# Designing a minibinder against a Rhodobacterales DUF3775 protein

A tryptophan on one of the target's helices is the landmark of this site. Around it lie a tyrosine, a loop carrying valine and phenylalanine, and a border of glutamates and arginines. The target is a DUF3775 domain-containing protein from Rhodobacterales, possibly a single domain of it, and the binder is a helical protein of 68 residues. All structures and binding effects described here are computed, and none has been measured.

Target sequence: MTEIASNKAEQVALMAREIERAEPELRAFIADMNEDEQAELVALVWTGRGVFEAEEFEQAVETARREKTTPTEDYLLATPNLAYDIEAGLEALGIDVTAAAEDVMGR

Starting binder: MSEEEEEILEQVSERVRLFKERLKKKSSLDDMVEAMLDILIFRFGGEIPDNPEFMERVRERVREVLRE

Here is the predicted structure of the unmutated complex.
């Protein structure tokens, strides 16, 4: 998973937390991702659900590429807990979703 | 059941066989079935979730192949 893809996965998770307000923006954001990024996003959801283990992530990505027949945004937006699944997948892979050094203002 | 649905069920059988070794790492048959279904829904889209009778047929086929 590239640094670019994980950053976009974080943005998807943030928008999905507000899905009732953000769905059109989220749909467009996913649709604008390239095929490799979309495959990584699907694989991340599967990893977060436990469909694939974290050590199998590359196989999950390849499976997402091979099996795709529906638009990725349609599949993911039908997912009941999209934000949770993405966050769980990032944690399983050991990716720090904040990658942000949160320097607290005034410290 | 339609010929289209039977063709999908044959493709389901093929995919379960491809993933069988990976799925055996799961702790239960129910976990293996649900993991396989996530992939199948991505592959076949609305044909599975929009038809509850067919969705159950898919679950049964997944179980049958996993027990082989």
């Amino acid at each position: 998973m590239t640094e670019i893809a994980s950053n976009k996965a974080e943005q998807v998770a943030l928008m999905a937390r507000e899905i009732e307000r953000a769905e059109p923006e989220l749909r467009a954001f996913i649709a604008d991702m390239n095929e490799d990024e979309q495959a990584e996003l699907v694989a991340l959801v599967w990893t977060g659900r436990g469909v694939f283990e974290a050590e199998e992530f590359e196989q999950a990505v390849e499976t997402a590429r091979r099996e795709k027949t529906t638009p990725t945004e349609d599949y993911l937006l039908a997912t009941p807990n999209l934000a949770y699944d993405i966050e769980a997948g990032l944690e399983a892979l050991g990716i720090d979703v904040t990658a942000a050094a949160e320097d607290v203002m005034g410290r | 059941m339609s010929e289209e649905e039977e063709e999908i069920l044959e493709q389901v059988s093929e995919r379960v066989r491809l993933f069988k070794e990976r799925l055996k790492k799961k702790s239960s048959l129910d976990d293996m079935v649900e993991a396989m279904l996530d992939i199948l829904i991505f592959r076949f889209g609305g044909e599975i979730p929009d038809n509850p009778e067919f969705m159950e047929r898919v679950r049964e086929r997944v179980r049958e192949v996993l027990r082989e």

In the starting model, the binder's second helix lies across the target's Trp46, Val51 and Tyr75, while its first helix and the following loop run along the target's Glu56, Thr63 and Glu67. Each variant is made from the reference, meaning the best design so far, and compared with it.

## The second helix and the surface around Trp46

Variant I39A with F44Q is predicted to lower affinity sharply. In the reference, the binder's Ile39 rests against the target's Trp46, Val51, Phe52 and Thr63, while Phe44, on the same helix, only grazes the target's Thr69. The variant yields no reliable bound structure. Alanine plausibly leaves a hydrophobic hollow unfilled, though the polar glutamine may contribute too. The starting design remains the reference.

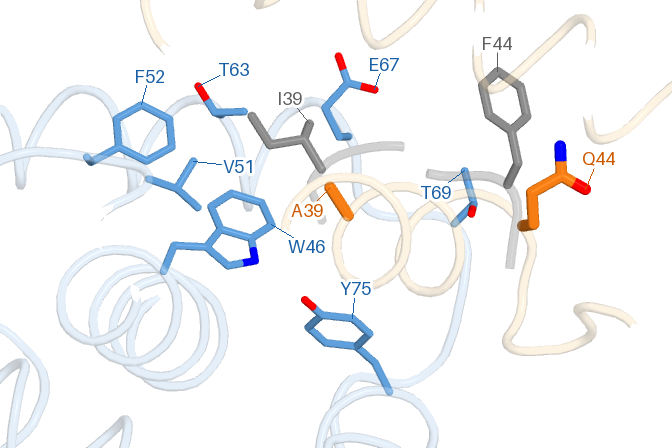
I39A and F44Q near the target's Trp46, Val51, Phe52 and Thr69, with old side chains in gray, new ones in orange and target residues in blue. Dashes in these pictures mark polar contacts in a single prediction; a bond that most other predictions lack is treated as absent in the text.

Predicted binding with D38H and F42V worsens. The binder's Asp38 forms a salt bridge with the target's Arg49, and its Phe42 sits among the target's Val42, Trp46, Ala64, Glu67, Lys68 and Tyr75. The model cannot place the variant with confidence. Histidine gives up the negative charge and valine is much smaller than the aromatic ring, so either could be responsible. Neither is kept.

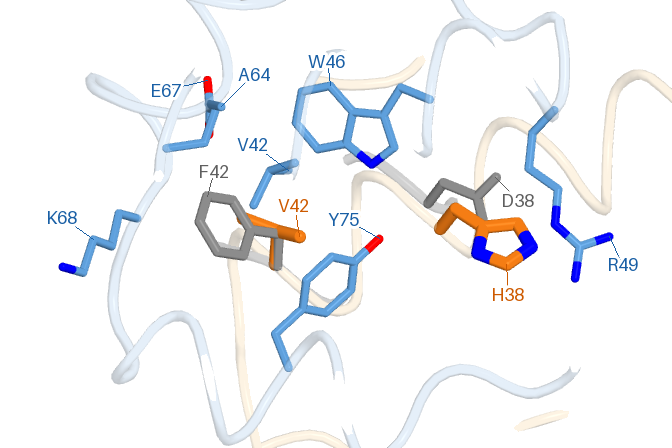
F42V and D38H with the target's Trp46, Arg49, Lys68 and Tyr75.

## The first helix and its loop

With F19K and K26A in place, the binder is expected to hold the target far more loosely. Its Phe19, in the first helix, lies against the target's Thr63, and Lys26 in the loop hydrogen-bonds to the backbone of the target's Gly50 and Val51. Again no dependable complex emerges. The pair puts a charge at a hydrophobic position and removes a hydrogen-bond donor, and it is set aside.

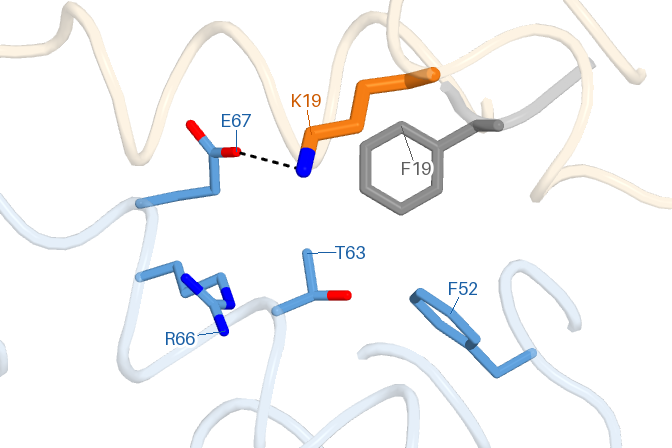
F19K beside the target's Phe52, Thr63, Arg66 and Glu67.

Variant F19L is predicted to enhance affinity and becomes the reference. Leucine gives up the packing on the target's Thr63 and only brushes its Arg66 and Glu67. Nearby, the binder's Leu23 settles on the target's Phe52, and its Lys24 on Glu56. The binder's Arg22 leaves Phe52, loses its salt bridge to Glu56 and approaches the like-charged target Arg66. The benefit may come from a smaller hydrophobic side chain letting the helix and loop reseat.

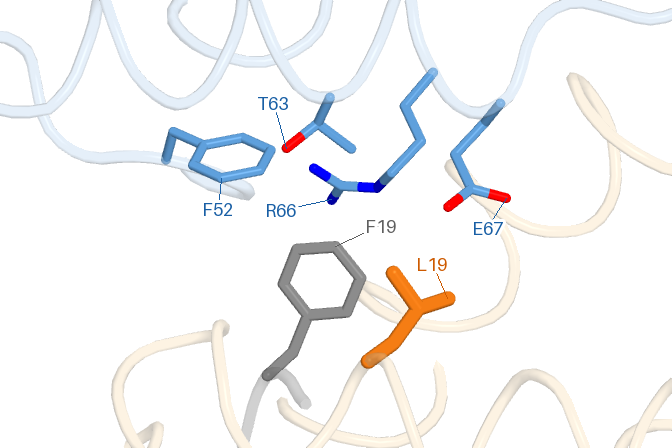
F19L with the target's Phe52, Thr63, Arg66 and Glu67.

## The edges of the second helix

Predicted binding with D38E holds. The longer acid keeps the salt bridge to the target's Arg49 and the packing on its Val51, which suggests that either carboxylate serves. The backbone hydrogen bond to the target's Tyr75 disappears, as does the binder's Ile41 contact with that ring, while its Leu19 gains packing on the target's Glu67. The reference keeps aspartate.

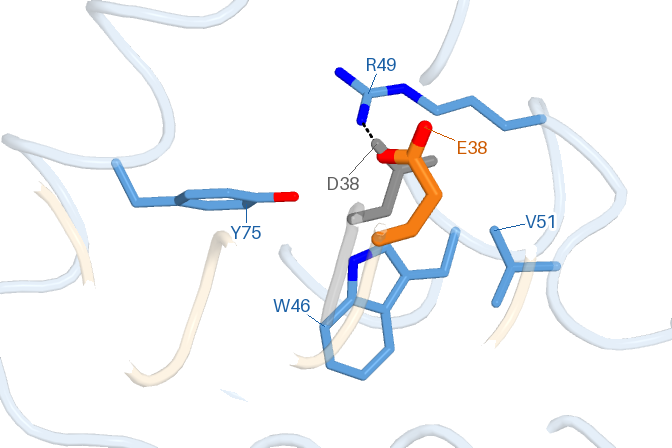
D38E with the target's Trp46, Arg49, Val51 and Tyr75.

With F44M, the binder is expected to bind as before. Phenylalanine only skims the target's Thr69, and methionine makes no lasting contact. The ring seems to add little to the interface, and the mutation is not carried forward.

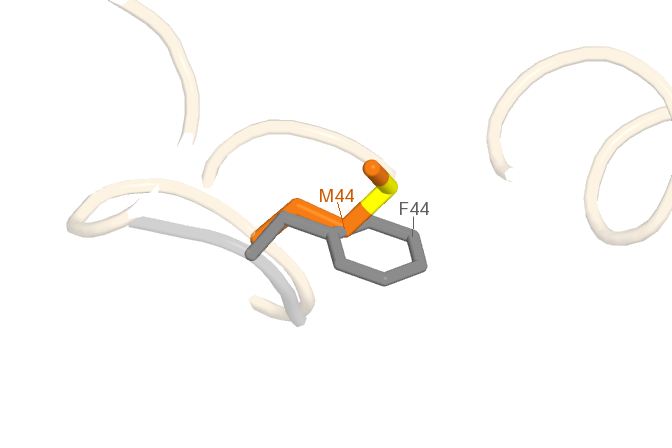
F44M, with no target residue near enough to be drawn.

## Contacts around the rim, from Glu56 to Tyr75

Variant R15M with I41G is predicted to lower affinity and is dropped. The binder's Arg15, in the first helix, pairs with the target's Glu67 but also sits near its Arg66. Methionine replaces both electrostatic interactions with packing on Glu67. In the second helix, glycine retains little of Ile41's contact with the target's Tyr75, and it also tends to destabilize helices. The binder's Leu23 and Lys24 lose their packing as well, so the cause is hard to assign.

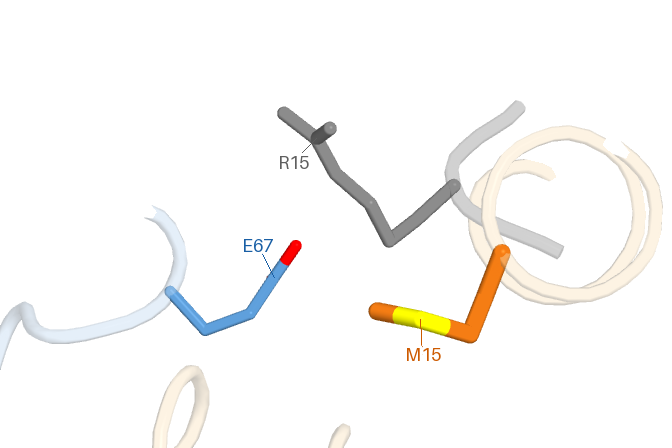
R15M beside the target's Glu67.

Predicted binding with K24A is essentially unchanged. The loop lysine lies against the target's Glu56, which alanine scarcely reaches. This contact appears dispensable, and the reference stands.

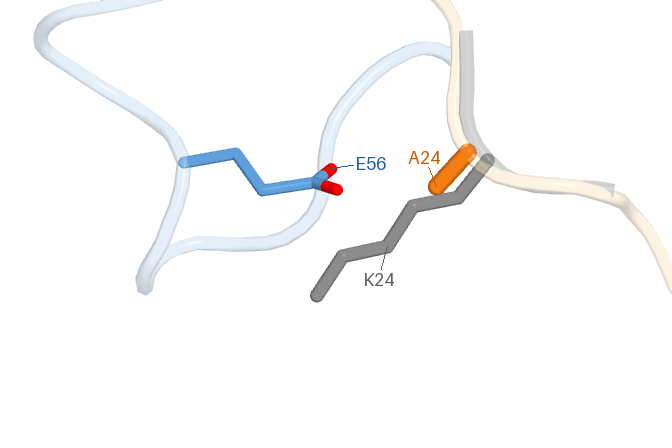
K24A beside the target's Glu56.

Given R22V and K26I, the binder is expected to bind about as tightly as the reference, which stays. Valine removes the positive charge near the target's Arg66 and packs against its Phe52 and Gln59. Isoleucine cannot make Lys26's hydrogen bonds to the target backbone, while the binder's Lys25 gains a salt bridge to the target's Glu56. The changes may offset one another, or each may matter little.

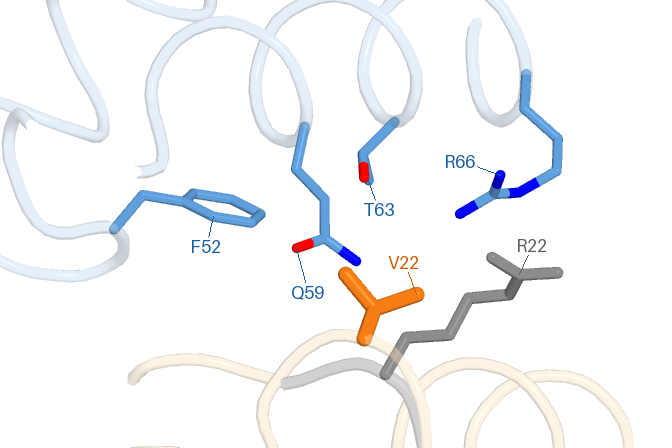
R22V among the target's Phe52, Gln59, Thr63 and Arg66.

Variant A35V with I41N is predicted to weaken binding and is not kept. At position 35 of the binder's second helix, valine meets the target's Val51 just as alanine does. Asparagine at 41 makes only faint contact with the target's Tyr75, and the binder's Leu23 and Lys24 again lose their packing. Both variants that replace Ile41 fare worse, hinting that a hydrophobic side chain suits the tyrosine ring. Neither isolates the position, however, and D38E loses the same contact without evident cost.

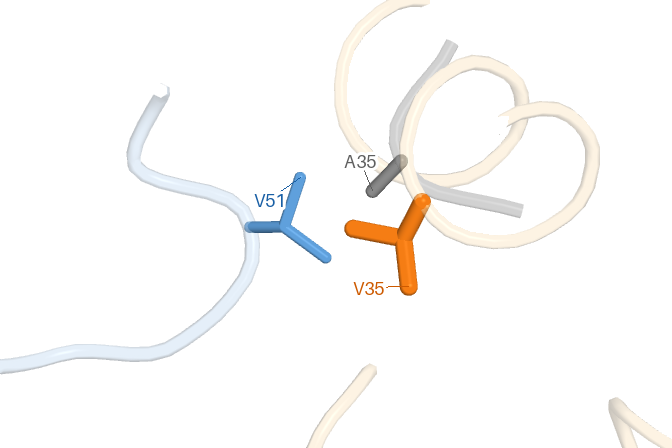
A35V beside the target's Val51.

Predicted binding with L19K worsens greatly, so leucine stays. Lysine makes only glancing contact with the target's Phe52 and Thr63. The binder's Arg22 regains its salt bridge to the target's Glu56, but its Leu23 and Lys24 lose their packing. Leucine itself hardly touches the target, so direct contacts explain little. Taken with the phenylalanine and earlier lysine results, this suggests that position 19 needs a hydrophobic residue to support the arrangement of helix and loop.

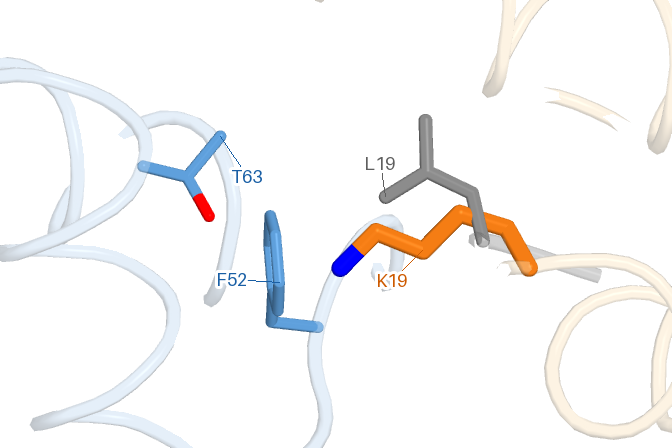
L19K near the target's Phe52 and Thr63, with the old binder laid onto the new pose.

With R22M and K24A, the binder is expected to bind as before, and the reference is retained. Methionine trades the like-charge approach to the target's Arg66 for packing on its Phe52, Gln59 and Thr63. Alanine leaves the target's Glu56, and the binder's Asp38 loses its packing on the target's Arg49 and its backbone bond to Tyr75. As with valine, a nonpolar residue at 22 brings no evident net gain.

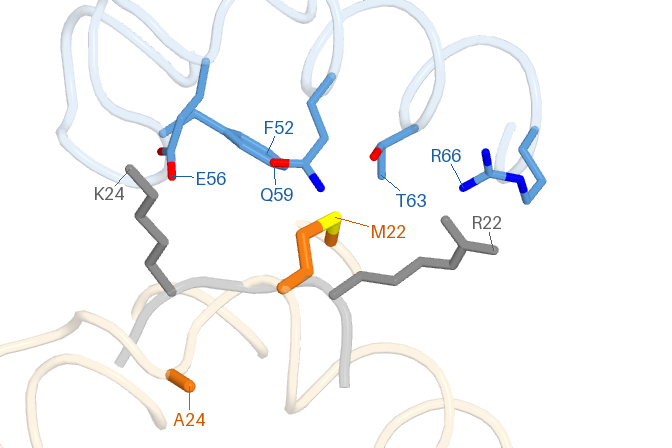
R22M and K24A with the target's Phe52, Glu56, Gln59, Thr63 and Arg66.

Variant G45S is predicted to preserve affinity. In the loop after the binder's second helix, serine turns a slight touch on the target's Thr70 into packing, while the binder's Asp38 loses its backbone bond to the target's Tyr75. There appears to be room for a small side chain but no reward, and glycine stays.

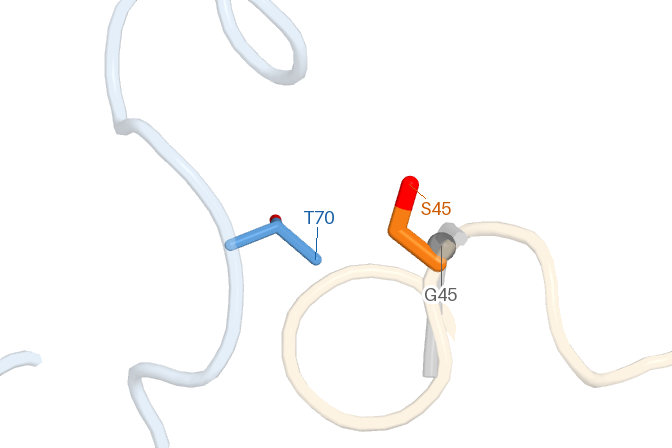
G45S beside the target's Thr70.

Predicted binding with R22K and K24R holds. The binder's Lys22 makes a backbone hydrogen bond to the target's Gln59, and its Arg24 forms salt bridges with the target's Glu55 and Glu56. The charges are complementary, but ion pairs at a rim compete with water, which may explain the lack of benefit. The reference is unchanged.

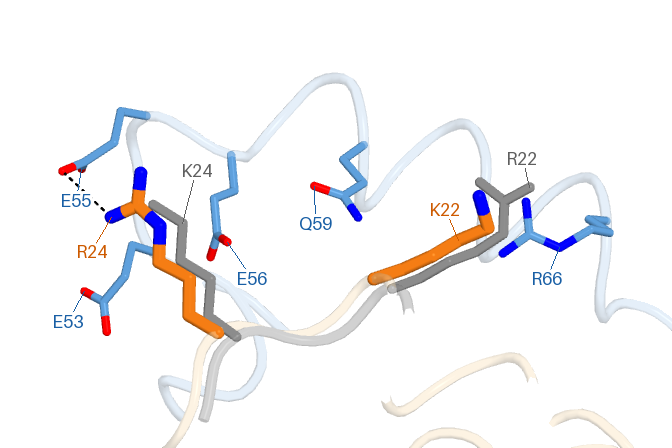
K24R and R22K with the target's Glu53, Glu55, Glu56, Gln59 and Arg66.

## Glu67 and the neighboring hydrophobic surface

With R43K and P49R in place, the binder is expected to bind more tightly, and this variant becomes the reference. Lysine at 43, in the second helix, keeps the salt bridge and packing with the target's Glu67 while giving up arginine's contacts with the target's Arg66 backbone and Thr69. In the third helix, the binder's new Arg49 reaches the target's Ala78, where proline has no steady contact. That added surface could explain the gain, but the two mutations are not separated.

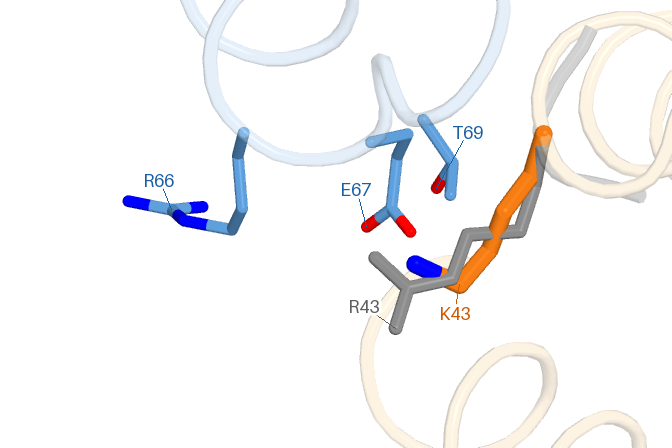
R43K with the target's Arg66, Glu67 and Thr69.

Variant D38T with F42W is predicted to lower affinity greatly and is discarded. Threonine reduces the salt bridge with the target's Arg49 to a neutral hydrogen bond. Tryptophan keeps phenylalanine's neighbors, reaches the target's Thr72 and hydrogen-bonds to the backbone of its Ala64, while the binder's Leu23 leaves the target's Phe52. The lost charge, strain from the larger ring, or both may outweigh the added contacts.

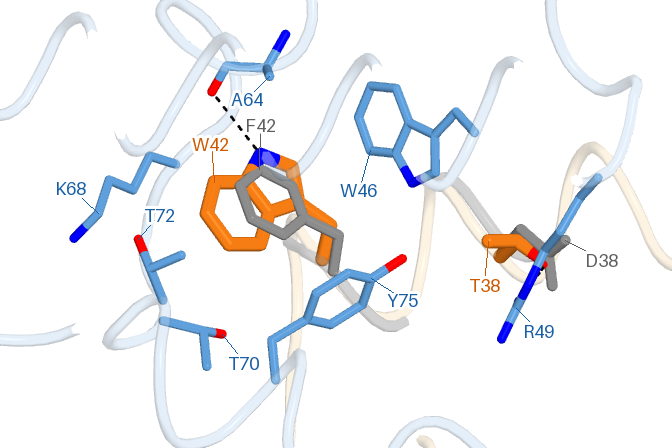
F42W and D38T with the target's Trp46, Arg49, Ala64, Thr72 and Tyr75.

Predicted binding with K43V worsens, so lysine stays. Valine still packs on the target's Glu67, and its backbone bonds to the target's Thr69, but the salt bridge is gone. Since both arginine and lysine make that bridge, this single mutation points to the value of a positive charge here. Valine's poorer fit to helices may add to the cost.

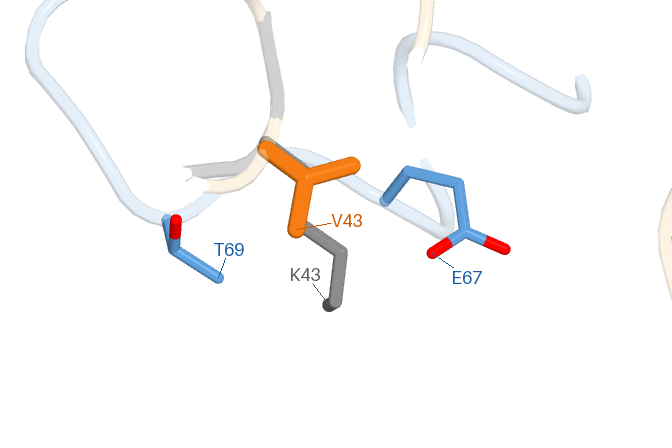
K43V beside the target's Glu67 and Thr69.

Given R15I and R67Q, the binder is expected to hold the target more tightly, and the pair enters the reference. Isoleucine packs on the target's Glu67, giving up arginine's salt bridge but also its closeness to the target's Arg66. The binder's Lys24 gains contact with the target's Glu53. Position 67, in the binder's fourth helix, has no steady target contact before or after. Relief of repulsion is a plausible reason, though neither mutation is tested alone. Methionine at 15 offers the same relief in a variant that fares worse, possibly because of the accompanying I41G.

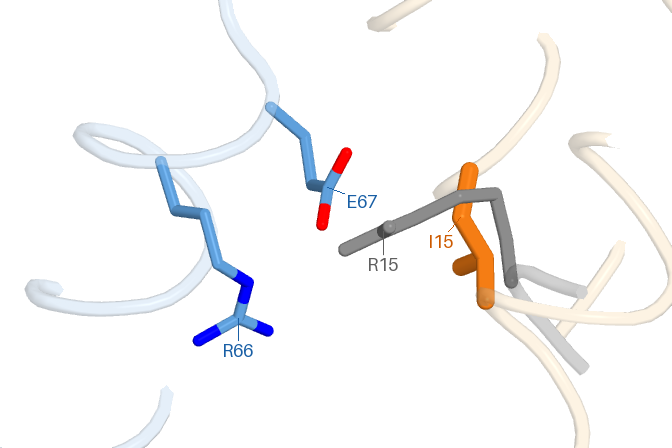
R15I with the target's Arg66 and Glu67.

Variant I39F with K43R is predicted to lower affinity sharply and is not adopted. In the reference, the binder's Ile39 fits against the target's Trp46, Val51 and Phe52, and its Lys43 pairs with the target's Glu67. The variant has no trustworthy bound structure. Arginine at 43 is accommodated in earlier references, so crowding by the phenylalanine is the likelier cause.

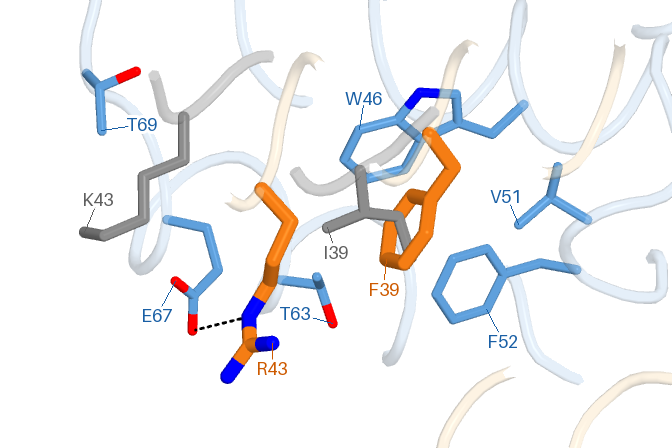
I39F and K43R with the target's Trp46, Val51, Phe52, Glu67 and Thr69.

## The interface as a whole

The best design carries R15I, F19L, R43K, P49R and R67Q. It is predicted to bind far better than the starting binder, and its interface is modelled with confidence.

Final binder: MSEEEEEILEQVSEIVRLLKERLKKKSSLDDMVEAMLDILIFKFGGEIRDNPEFMERVRERVREVLQE

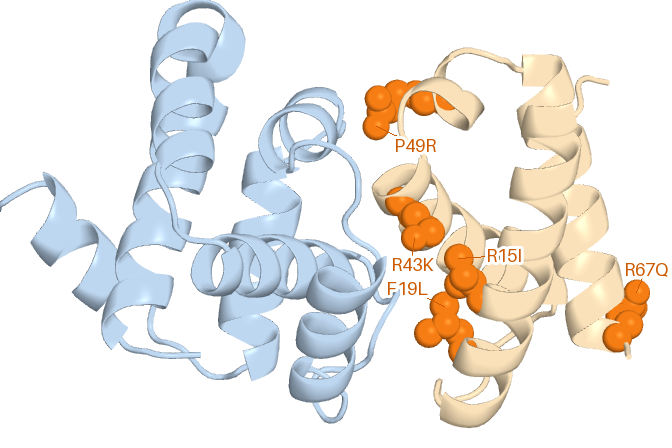
The final complex, with the target in pale blue, the binder in pale orange and side chains that differ from the start as orange spheres.

The predictions favor a close hydrophobic fit around the target's Trp46, supplied by Ile39 and Phe42 of the binder's second helix. Variants with smaller or larger residues at either position all fare worse, though each includes another mutation. Beside this core, the models favor an acid at binder position 38 for the target's Arg49, a positive side chain at 43 for the target's Glu67 and, more tentatively, isoleucine at 41 for the target's Tyr75.

On the binder's first helix, leucine is preferred to phenylalanine at 19, and lysine there is to be avoided. A nonpolar residue at 15, near the target's Arg66, and an arginine at 49, reaching the target's Ala78, each belong to a favorable pair of mutations. Binder positions 22, 24, 44 and 45 tolerate the substitutions tried, and extra contacts at the rim bring no predicted gain. The models favor keeping the size of the core side chains and the charges that flank them.